Our target is an FHA domain-containing protein from Bacteroidales, with this sequence: MIAVKCPHCHVGLKVAEGKIPLGITSFKCPKCKEPIPLSLLSEKSNHQEVDSDTILVTPVKTGIGRLTVLPDADTPEQAFPLHEGKVVIGRKSNASQATMPIITADRTMSREHICIEVKKDSKGGYKHFLTDNNSKNHTLYNNSYLENGEVVVLNDNDEIIIGRTVLRFNE

We start from this 67-residue minibinder: GNKRTEEKIDEDGYKYIIEIDEDKQDITYTFFDLNGEKEASVIIDLEDAPDAEEAAIRFFRLHRRRQ

Backbone model:
């Protein structure tokens, strides 16, 4: 058992370290529902003793990663769980072949703007490979334009801009 | 022909060229820096034309801030 406090609501939590599923990087707080990174469980500043109002949590695998569309005046917040294989993301339209169509008024986003390919790695986790999918207006990855044919490996909290719309990747 | 062009200056003093291509059904906005050098282009579908100019200006403002 590892004792930790939620970084968002500060509730005390007990986590069964031996029951943590492989391939997850976070779990939801049972009280506030905000994500708690598993890296928090290894920090030495956490206390090992908790009182009687501490909540037992058993982390579950909720997905392979996710892509969150950050809201703006043209675009509502949207979340897309990722799955193994190729995922094509772009502006929703009747003619779109996107696997994950985004509802948006952002006309500078292409209908099939980027591709994310999710592959298992040798350690039981996943790698997420981002490419620009011949978009009309290119792709910013962490404030740098992706070159033609360039493939990048996404890291937790990376930002991707397609058109005027900001996407955040989380493991 | 099926292409029309127009030159304008935005509120910040940056020149841009509007090219309407009826064959491709799109509008290209090409922005220039204050030295007159081409900075970038953005392409918007012609069916989105009522909002296209504002969208292009906002696109360049965002991308300048991010770089």
């Amino acid at each position: 058992m590892i004792a930790v406090k939620c970084p968002h609501c500060h509730v005390g939590l007990k986590v069964a370290e031996g029951k943590i599923p492989l391939g997850i990087t976070s779990f939801k707080c049972p009280k506030c529902k905000e994500p708690i990174p598993l890296s928090l469980l290894s920090e030495k500043s956490n206390h090992q003793e908790v009182d009687s109002d501490t909540i037992l949590v058993t982390p579950v695998k909720t997905g392979i990663g996710r892509l969150t569309v950050l809201p703006d005046a043209d675009t509502p917040e949207q979340a897309f769980p990722l799955h193994e294989g190729k995922v094509v993301i772009g502006r929703k339209s009747n003619a779109s072949q996107a696997t994950m169509p985004i509802i948006t008024a952002d006309r500078t986003m292409s209908r099939e703007h980027i591709c994310i390919e999710v592959k298992k790695d040798s350690k039981g986790g996943y790698k997420h490979f981002l490419t620009d999918n011949n978009s009309k207006n290119h792709t910013l990855y962490n404030n740098s334009y992706l070159e033609n044919g360039e493939v990048v490996v996404l890291n937790d909290n990376d930002e991707i801009i397609i058109g005027r719309t900001v996407l955040r990747f989380n493991e | 022909g099926n292409k029309r062009t127009e030159e304008k200056i935005d509120e910040d003093g940056y020149k841009y060229i509007i090219e309407i291509d009826e064959d491709k059904q799109d509008i290209t906005y090409t922005f220039f820096d204050l030295n007159g050098e081409k900075e970038a282009s953005v392409i918007i579908d012609l069916e989105d034309a009522p909002d296209a100019e504002e969208a292009a200006i906002r696109f360049f403002r965002l991308h300048r801030r991010r770089q």

Nothing here is measured in a lab: every structure, and the verdict on every mutation, comes from a computer prediction.

Let's begin with His63→Tyr, in the binder's helix, which is predicted to be neutral. The histidine rests against the target's Leu140 and Tyr145, and hydrogen-bonds to Tyr145 and the backbone of Gly163. The tyrosine only grazes Tyr145. Nearby, binder Arg66 gives up the target's Asn143 and Glu159 and reaches Leu140. The contacts don't explain why these losses cost so little. The starting design remains the running best.

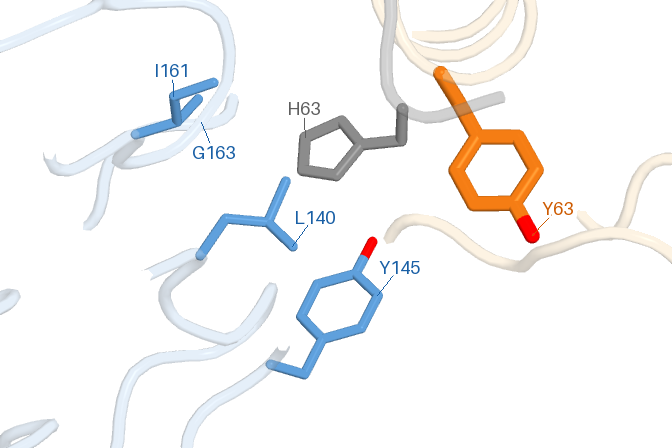
Binder His63→Tyr beside target Leu140, Tyr145, Ile161 and Gly163, with the old side chain gray, the new one orange and target residues blue. In every panel, a dashed line is a polar contact in that particular model; the text goes by what most predictions agree on, which may be fewer bonds.

One position earlier, Leu62→Ile is predicted to destabilize the complex. The leucine lies against the target's Arg164, while the isoleucine variant cannot be placed reliably on the target. The two side chains are the same size, so shape may be the issue: isoleucine branches right next to the backbone, which tends to suit a helix less well. We stay with the running best.

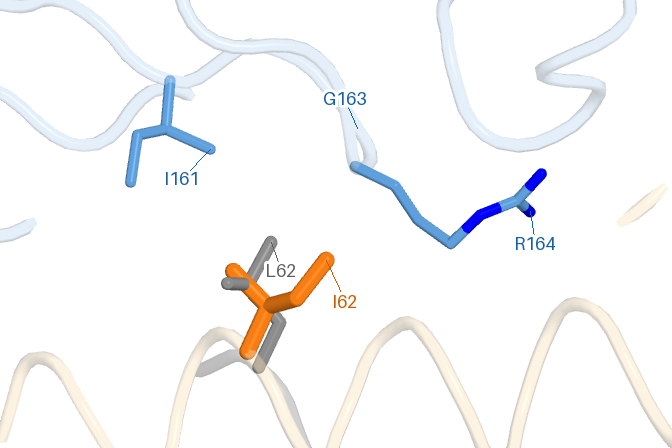
Binder Leu62→Ile, with target Ile161, Gly163 and Arg164.

On the binder's fourth strand, Ile43→Leu is predicted to be deleterious. The isoleucine touches the target's Lys136, and its backbone hydrogen-bonds to Asn137. With leucine, the binding arrangement becomes uncertain. Strands generally favor side chains that branch near the backbone, so isoleucine may help hold that hydrogen bond in position.

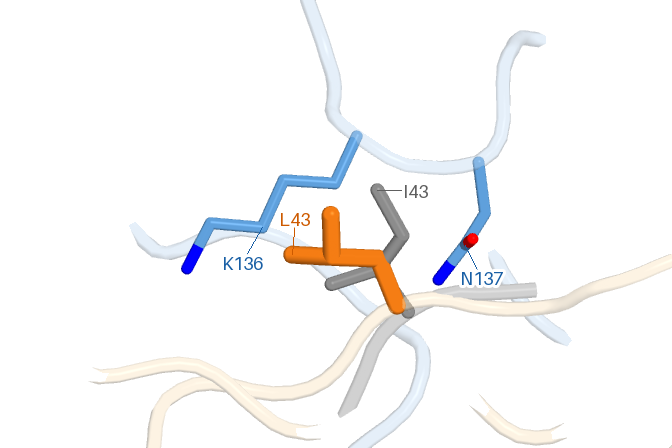
Binder Ile43→Leu beside target Lys136 and Asn137.

Now take a strand and a helix mutation together. Ile43→Val + Phe59→Leu is predicted to destabilize the complex. In the running best, binder Phe59 nestles among the target's Thr108, Asn137, Gly163 and Arg164, and binder Ile43 meets Lys136. Both replacements are smaller and might loosen the fit, but we have no dependable structure and cannot divide the blame.

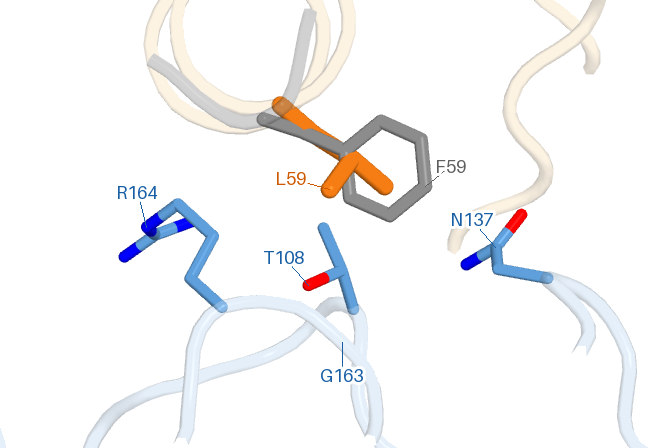
The binder's Phe59→Leu mutation, with target Thr108, Asn137, Gly163 and Arg164.

In the loop after the strand, Glu47→Trp is predicted to be deleterious. The glutamate forms a salt bridge with the target's Arg111. Where the tryptophan would sit is unclear, but it has no negative charge to offer that arginine, which is a plausible reason for the decline.

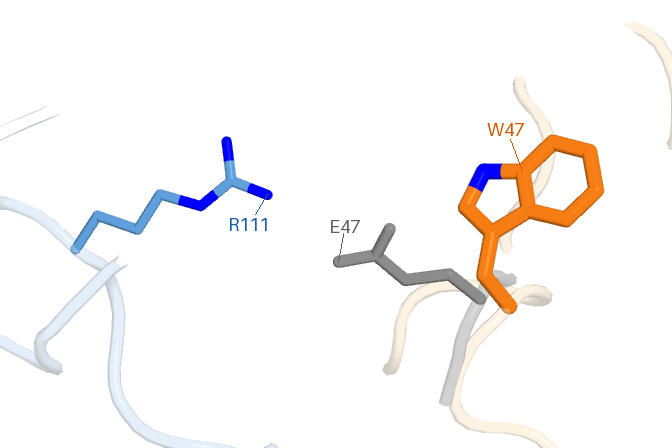
Binder Glu47→Trp beside target Arg111.

Back in the helix, Phe59→Tyr is predicted to be neutral. The ring keeps the same target neighbors, Thr108, Asn137, Gly163 and Arg164, and its new hydroxyl hydrogen-bonds to the backbone of Asn137. An extra hydrogen bond need not be a net gain, since a polar group gives up water to make one. We don't carry this mutation forward.

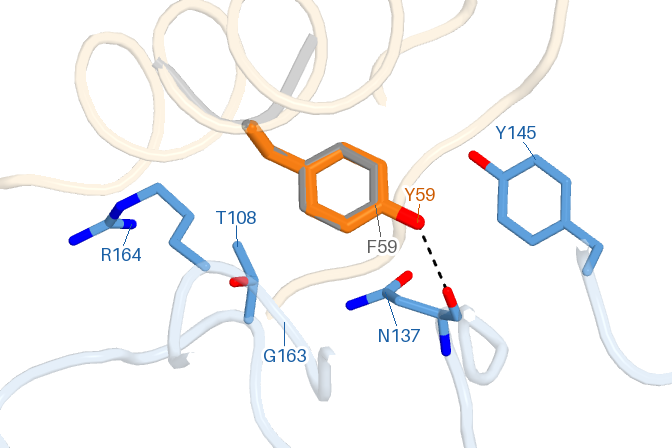
Binder Phe59→Tyr among target Thr108, Asn137, Tyr145, Gly163 and Arg164.

The loop mutation Asp48→Glu is predicted to destabilize the complex. The aspartate lies alongside the target's Arg107 and pairs with its charge, whereas the glutamate variant has no trustworthy placement. Since glutamate has the same charge and just one more carbon, we can infer that geometry matters here too.

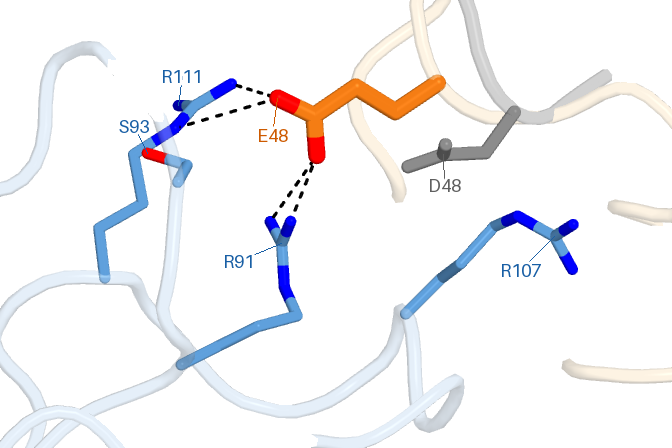
Binder Asp48→Glu, with target Arg91, Ser93, Arg107 and Arg111.

Returning to the strand, we find that Ile43→Glu is predicted to be deleterious. You might expect an acid to suit the target's neighboring Lys136, but the prediction settles on no clear arrangement. As with leucine, losing isoleucine's shape and strand preference may disturb the backbone bond to the target's Asn137.

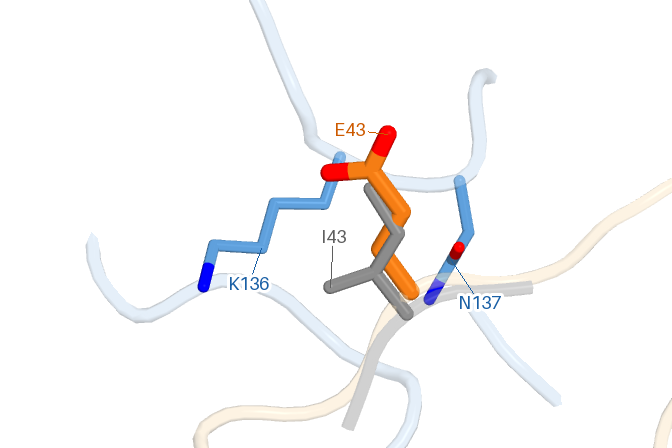
Binder Ile43→Glu next to target Lys136 and Asn137.

Next door, Ile44→Tyr is predicted to destabilize the complex. The isoleucine sits against the target's Thr108. A long aromatic side chain may be too bulky for that spot, though the variant's structure is too uncertain to show it.

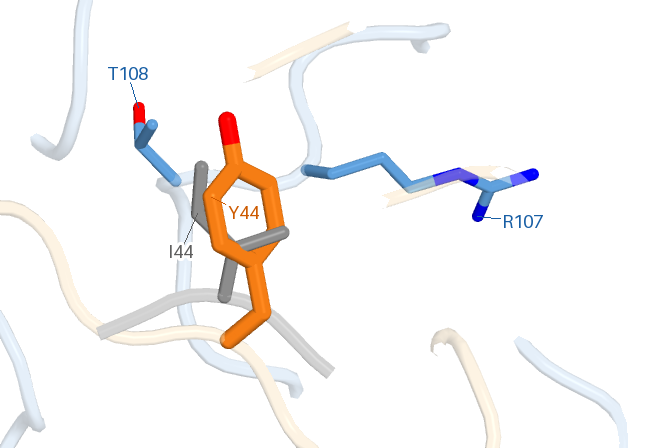
Binder Ile44→Tyr, with target Arg107 and Thr108.

On the same strand, Val42→His is predicted to be deleterious. The valine tucks against the target's Thr108 and Asn137, and we cannot say with confidence where histidine would go. A larger, more polar ring probably fits this space less well. The running best is still the starting design.

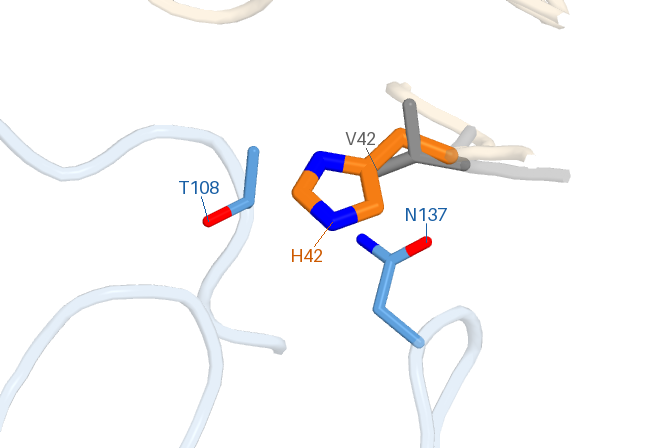
Binder Val42→His beside target Thr108 and Asn137.

Changing loop and helix at once, Asp48→Tyr + Phe59→Ser is predicted to be neutral. Binder Tyr48 loses the salt bridge to the target's Arg107, but leans on both Arg107 and Arg91 and hydrogen-bonds to the latter. Of phenylalanine's target neighbors, Ser59 keeps only Arg164. Binder Val42 and His63 also lose some packing. Gains in the loop may offset losses elsewhere, but neither mutation is tested alone, and we keep neither.

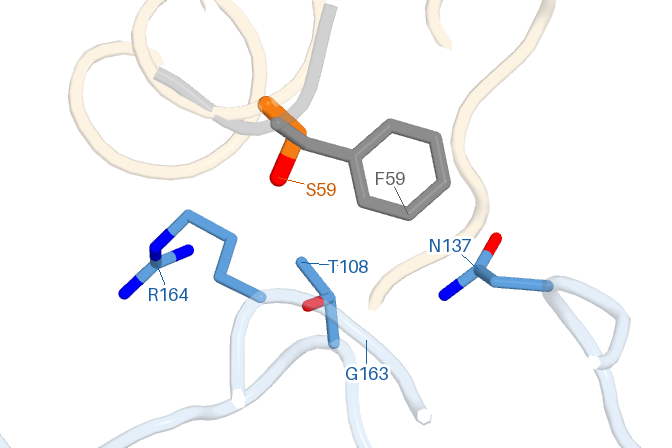
The binder's Phe59→Ser mutation, with target Thr108, Asn137, Gly163 and Arg164.

Earlier in the fourth strand, Ala40→Arg is predicted to stabilize the complex. The alanine makes no consistent contact with the target, while the arginine stretches out to lie against the target's His138 and Tyr145. Its length, and a flat tip that sits well on aromatic rings, probably let it extend the interface. This variant becomes the running best.

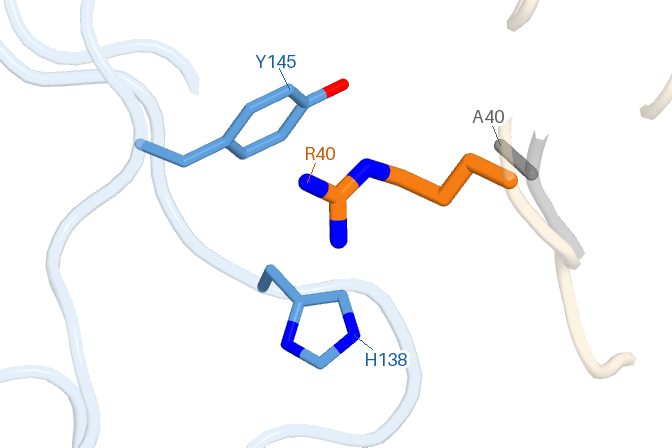
Binder Ala40→Arg, with target His138 and Tyr145.

With Arg40 in place, the helix mutation Leu62→Phe is predicted to be beneficial. Leucine reaches only the target's Arg164, but phenylalanine also covers Ile161 and Val166, a hydrophobic patch on the target's strands. Burying that patch is the likely gain. Elsewhere, binder Asp45 picks up a salt bridge with target Arg91, while binder Arg40 and His63 give up contacts with target Tyr145. The running best now carries Arg40 and Phe62.

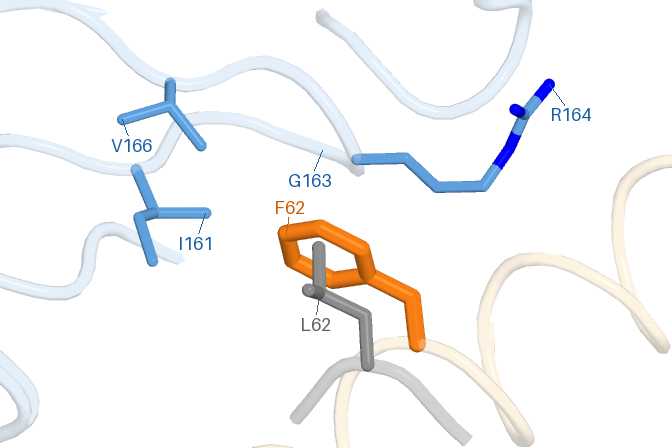
Binder Leu62→Phe among target Ile161, Gly163, Arg164 and Val166.

At that same position, Phe62→Val is predicted to be strongly deleterious. Valine still touches the target's Ile161 but falls short of Arg164 and Val166. Binder Arg40 and His63 rearrange around target Tyr145, and binder Asp45 loses its bridge to target Arg91. A short side chain, branched near the backbone, probably both exposes the patch and suits the helix poorly. Phe62 stays.

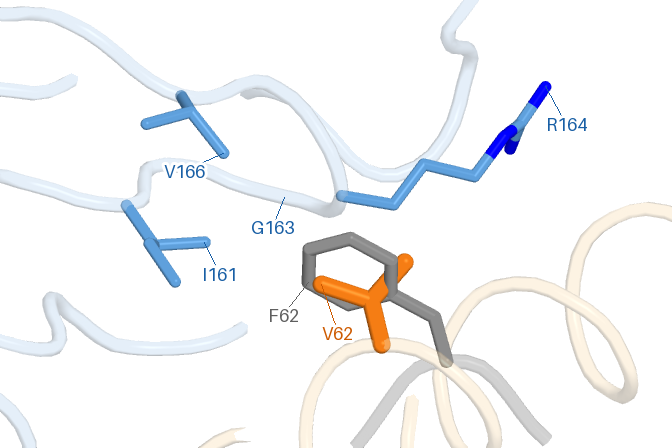
Binder Phe62→Val among target Ile161, Gly163, Arg164 and Val166.

Across strand and loop, Ile43→Thr + Asp48→Glu is predicted to destabilize the complex. Threonine preserves the backbone bond to the target's Asn137 but no longer rests on Lys136. Glutamate keeps a salt bridge to the target's Arg91 and trades the one with Arg107 for Arg111. Binder Asp45 lets go of Arg91, and binder Asp26 gains a bridge to Lys136. Asp48→Glu was unfavorable alone in the starting design, but either mutation could contribute here. The running best is unchanged.

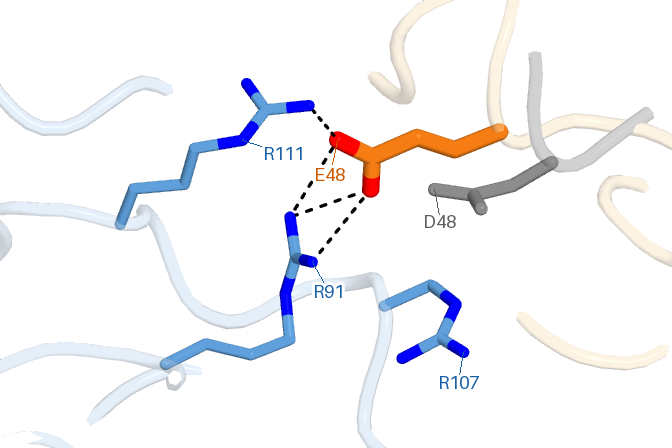
The binder's Asp48→Glu mutation beside target Arg91, Arg107 and Arg111.

Now consider two mutations a helical turn apart. Ala55→Asp + Phe59→Asn is predicted to stabilize the complex. The alanine only brushes the target's Thr108 and Arg164. Aspartate forms salt bridges with the target's Arg107 and Arg164, along with hydrogen bonds involving the backbone, although it comes close to the negative Asp106. Binder Asn59 exchanges some of the ring's packing for hydrogen bonds to target Thr108 and the backbone of Gly163.

Around them, binder Asp48 shifts a salt bridge from target Arg107 to Arg111, while binder Val42 and Asp45 lose target Asn137 and Arg91, respectively. A more polar helix face seems to suit these target loops, but the credit belongs to the pair. Both mutations enter the running best.

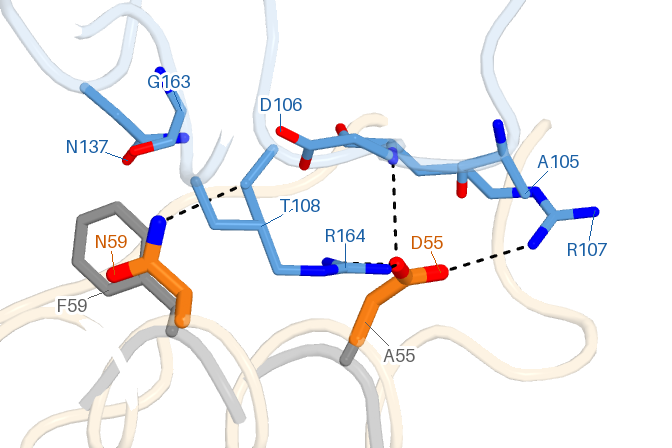
Binder Ala55→Asp + Phe59→Asn, with target residues including Asp106, Arg107, Thr108, Gly163 and Arg164.

On this background, Phe62→Ile is predicted to destabilize the complex severely. Isoleucine keeps contact with the target's Arg164 but loses Ile161 and Val166. Binder Asp55 also loses its hydrogen bond to the backbone of target Arg107, and binder Arg66 its salt bridge with target Glu159. As with valine, the likely problem is too little reach combined with branching that a helix disfavors. We keep phenylalanine.

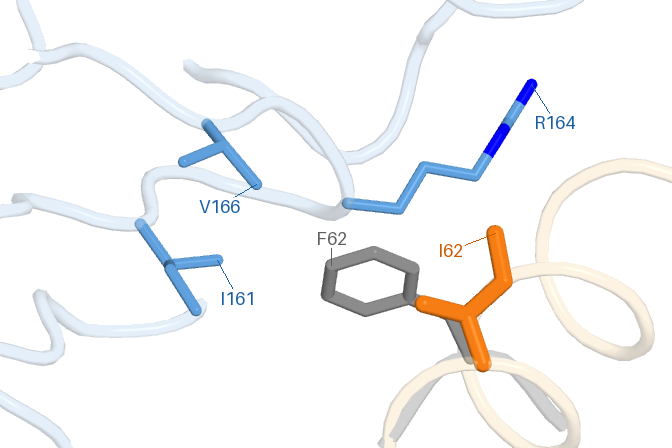
Binder Phe62→Ile, with target Ile161, Arg164 and Val166.

The best design overall is therefore Ala40→Arg + Ala55→Asp + Phe59→Asn + Leu62→Phe. It is predicted to form a much more stable complex than the starting design, and its interface is modelled with confidence.

Here is its sequence: GNKRTEEKIDEDGYKYIIEIDEDKQDITYTFFDLNGEKERSVIIDLEDAPDAEEDAIRNFRFHRRRQ

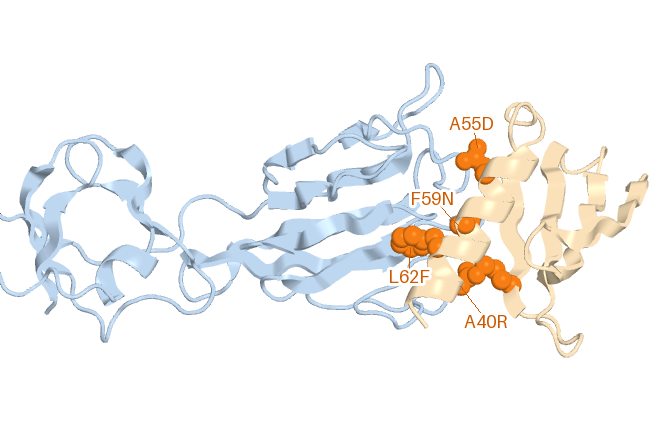
The whole final complex, with the target pale blue, the binder pale orange and side chains that differ from the start as orange spheres.

So what does this target want from a binder? Along the binder's strand, the predictions favor compact, branched hydrophobic side chains: Val42 and Ile44 against target Thr108, and Ile43 against target Lys136, with its backbone bonded to Asn137. They also favor a long arginine at position 40, which in the final model hydrogen-bonds to target Tyr145. Where the strand runs into the loop, the binder's acidic Asp45, Glu47 and Asp48 meet the target's basic Arg91, Arg107, Arg111 and Lys136.

On the helix, the clearest predicted preference is for phenylalanine at position 62, spanning target Ile161, Arg164 and Val166. Beside it, the predictions favor Asp55 and Asn59 together, offering charge and hydrogen bonds to the target's loops. Binder Arg58 and Arg66 pair with target Asp74 and Glu159, though no variant tests them, and position 63 tolerates tyrosine.

The predictions argue against isoleucine or valine at binder position 62, histidine at 42, tyrosine at 44 and tryptophan in place of the acid at 47. They also urge care with swaps that look harmless: leucine at 43 preserves size and glutamate at 48 preserves charge, yet each is predicted to weaken the complex.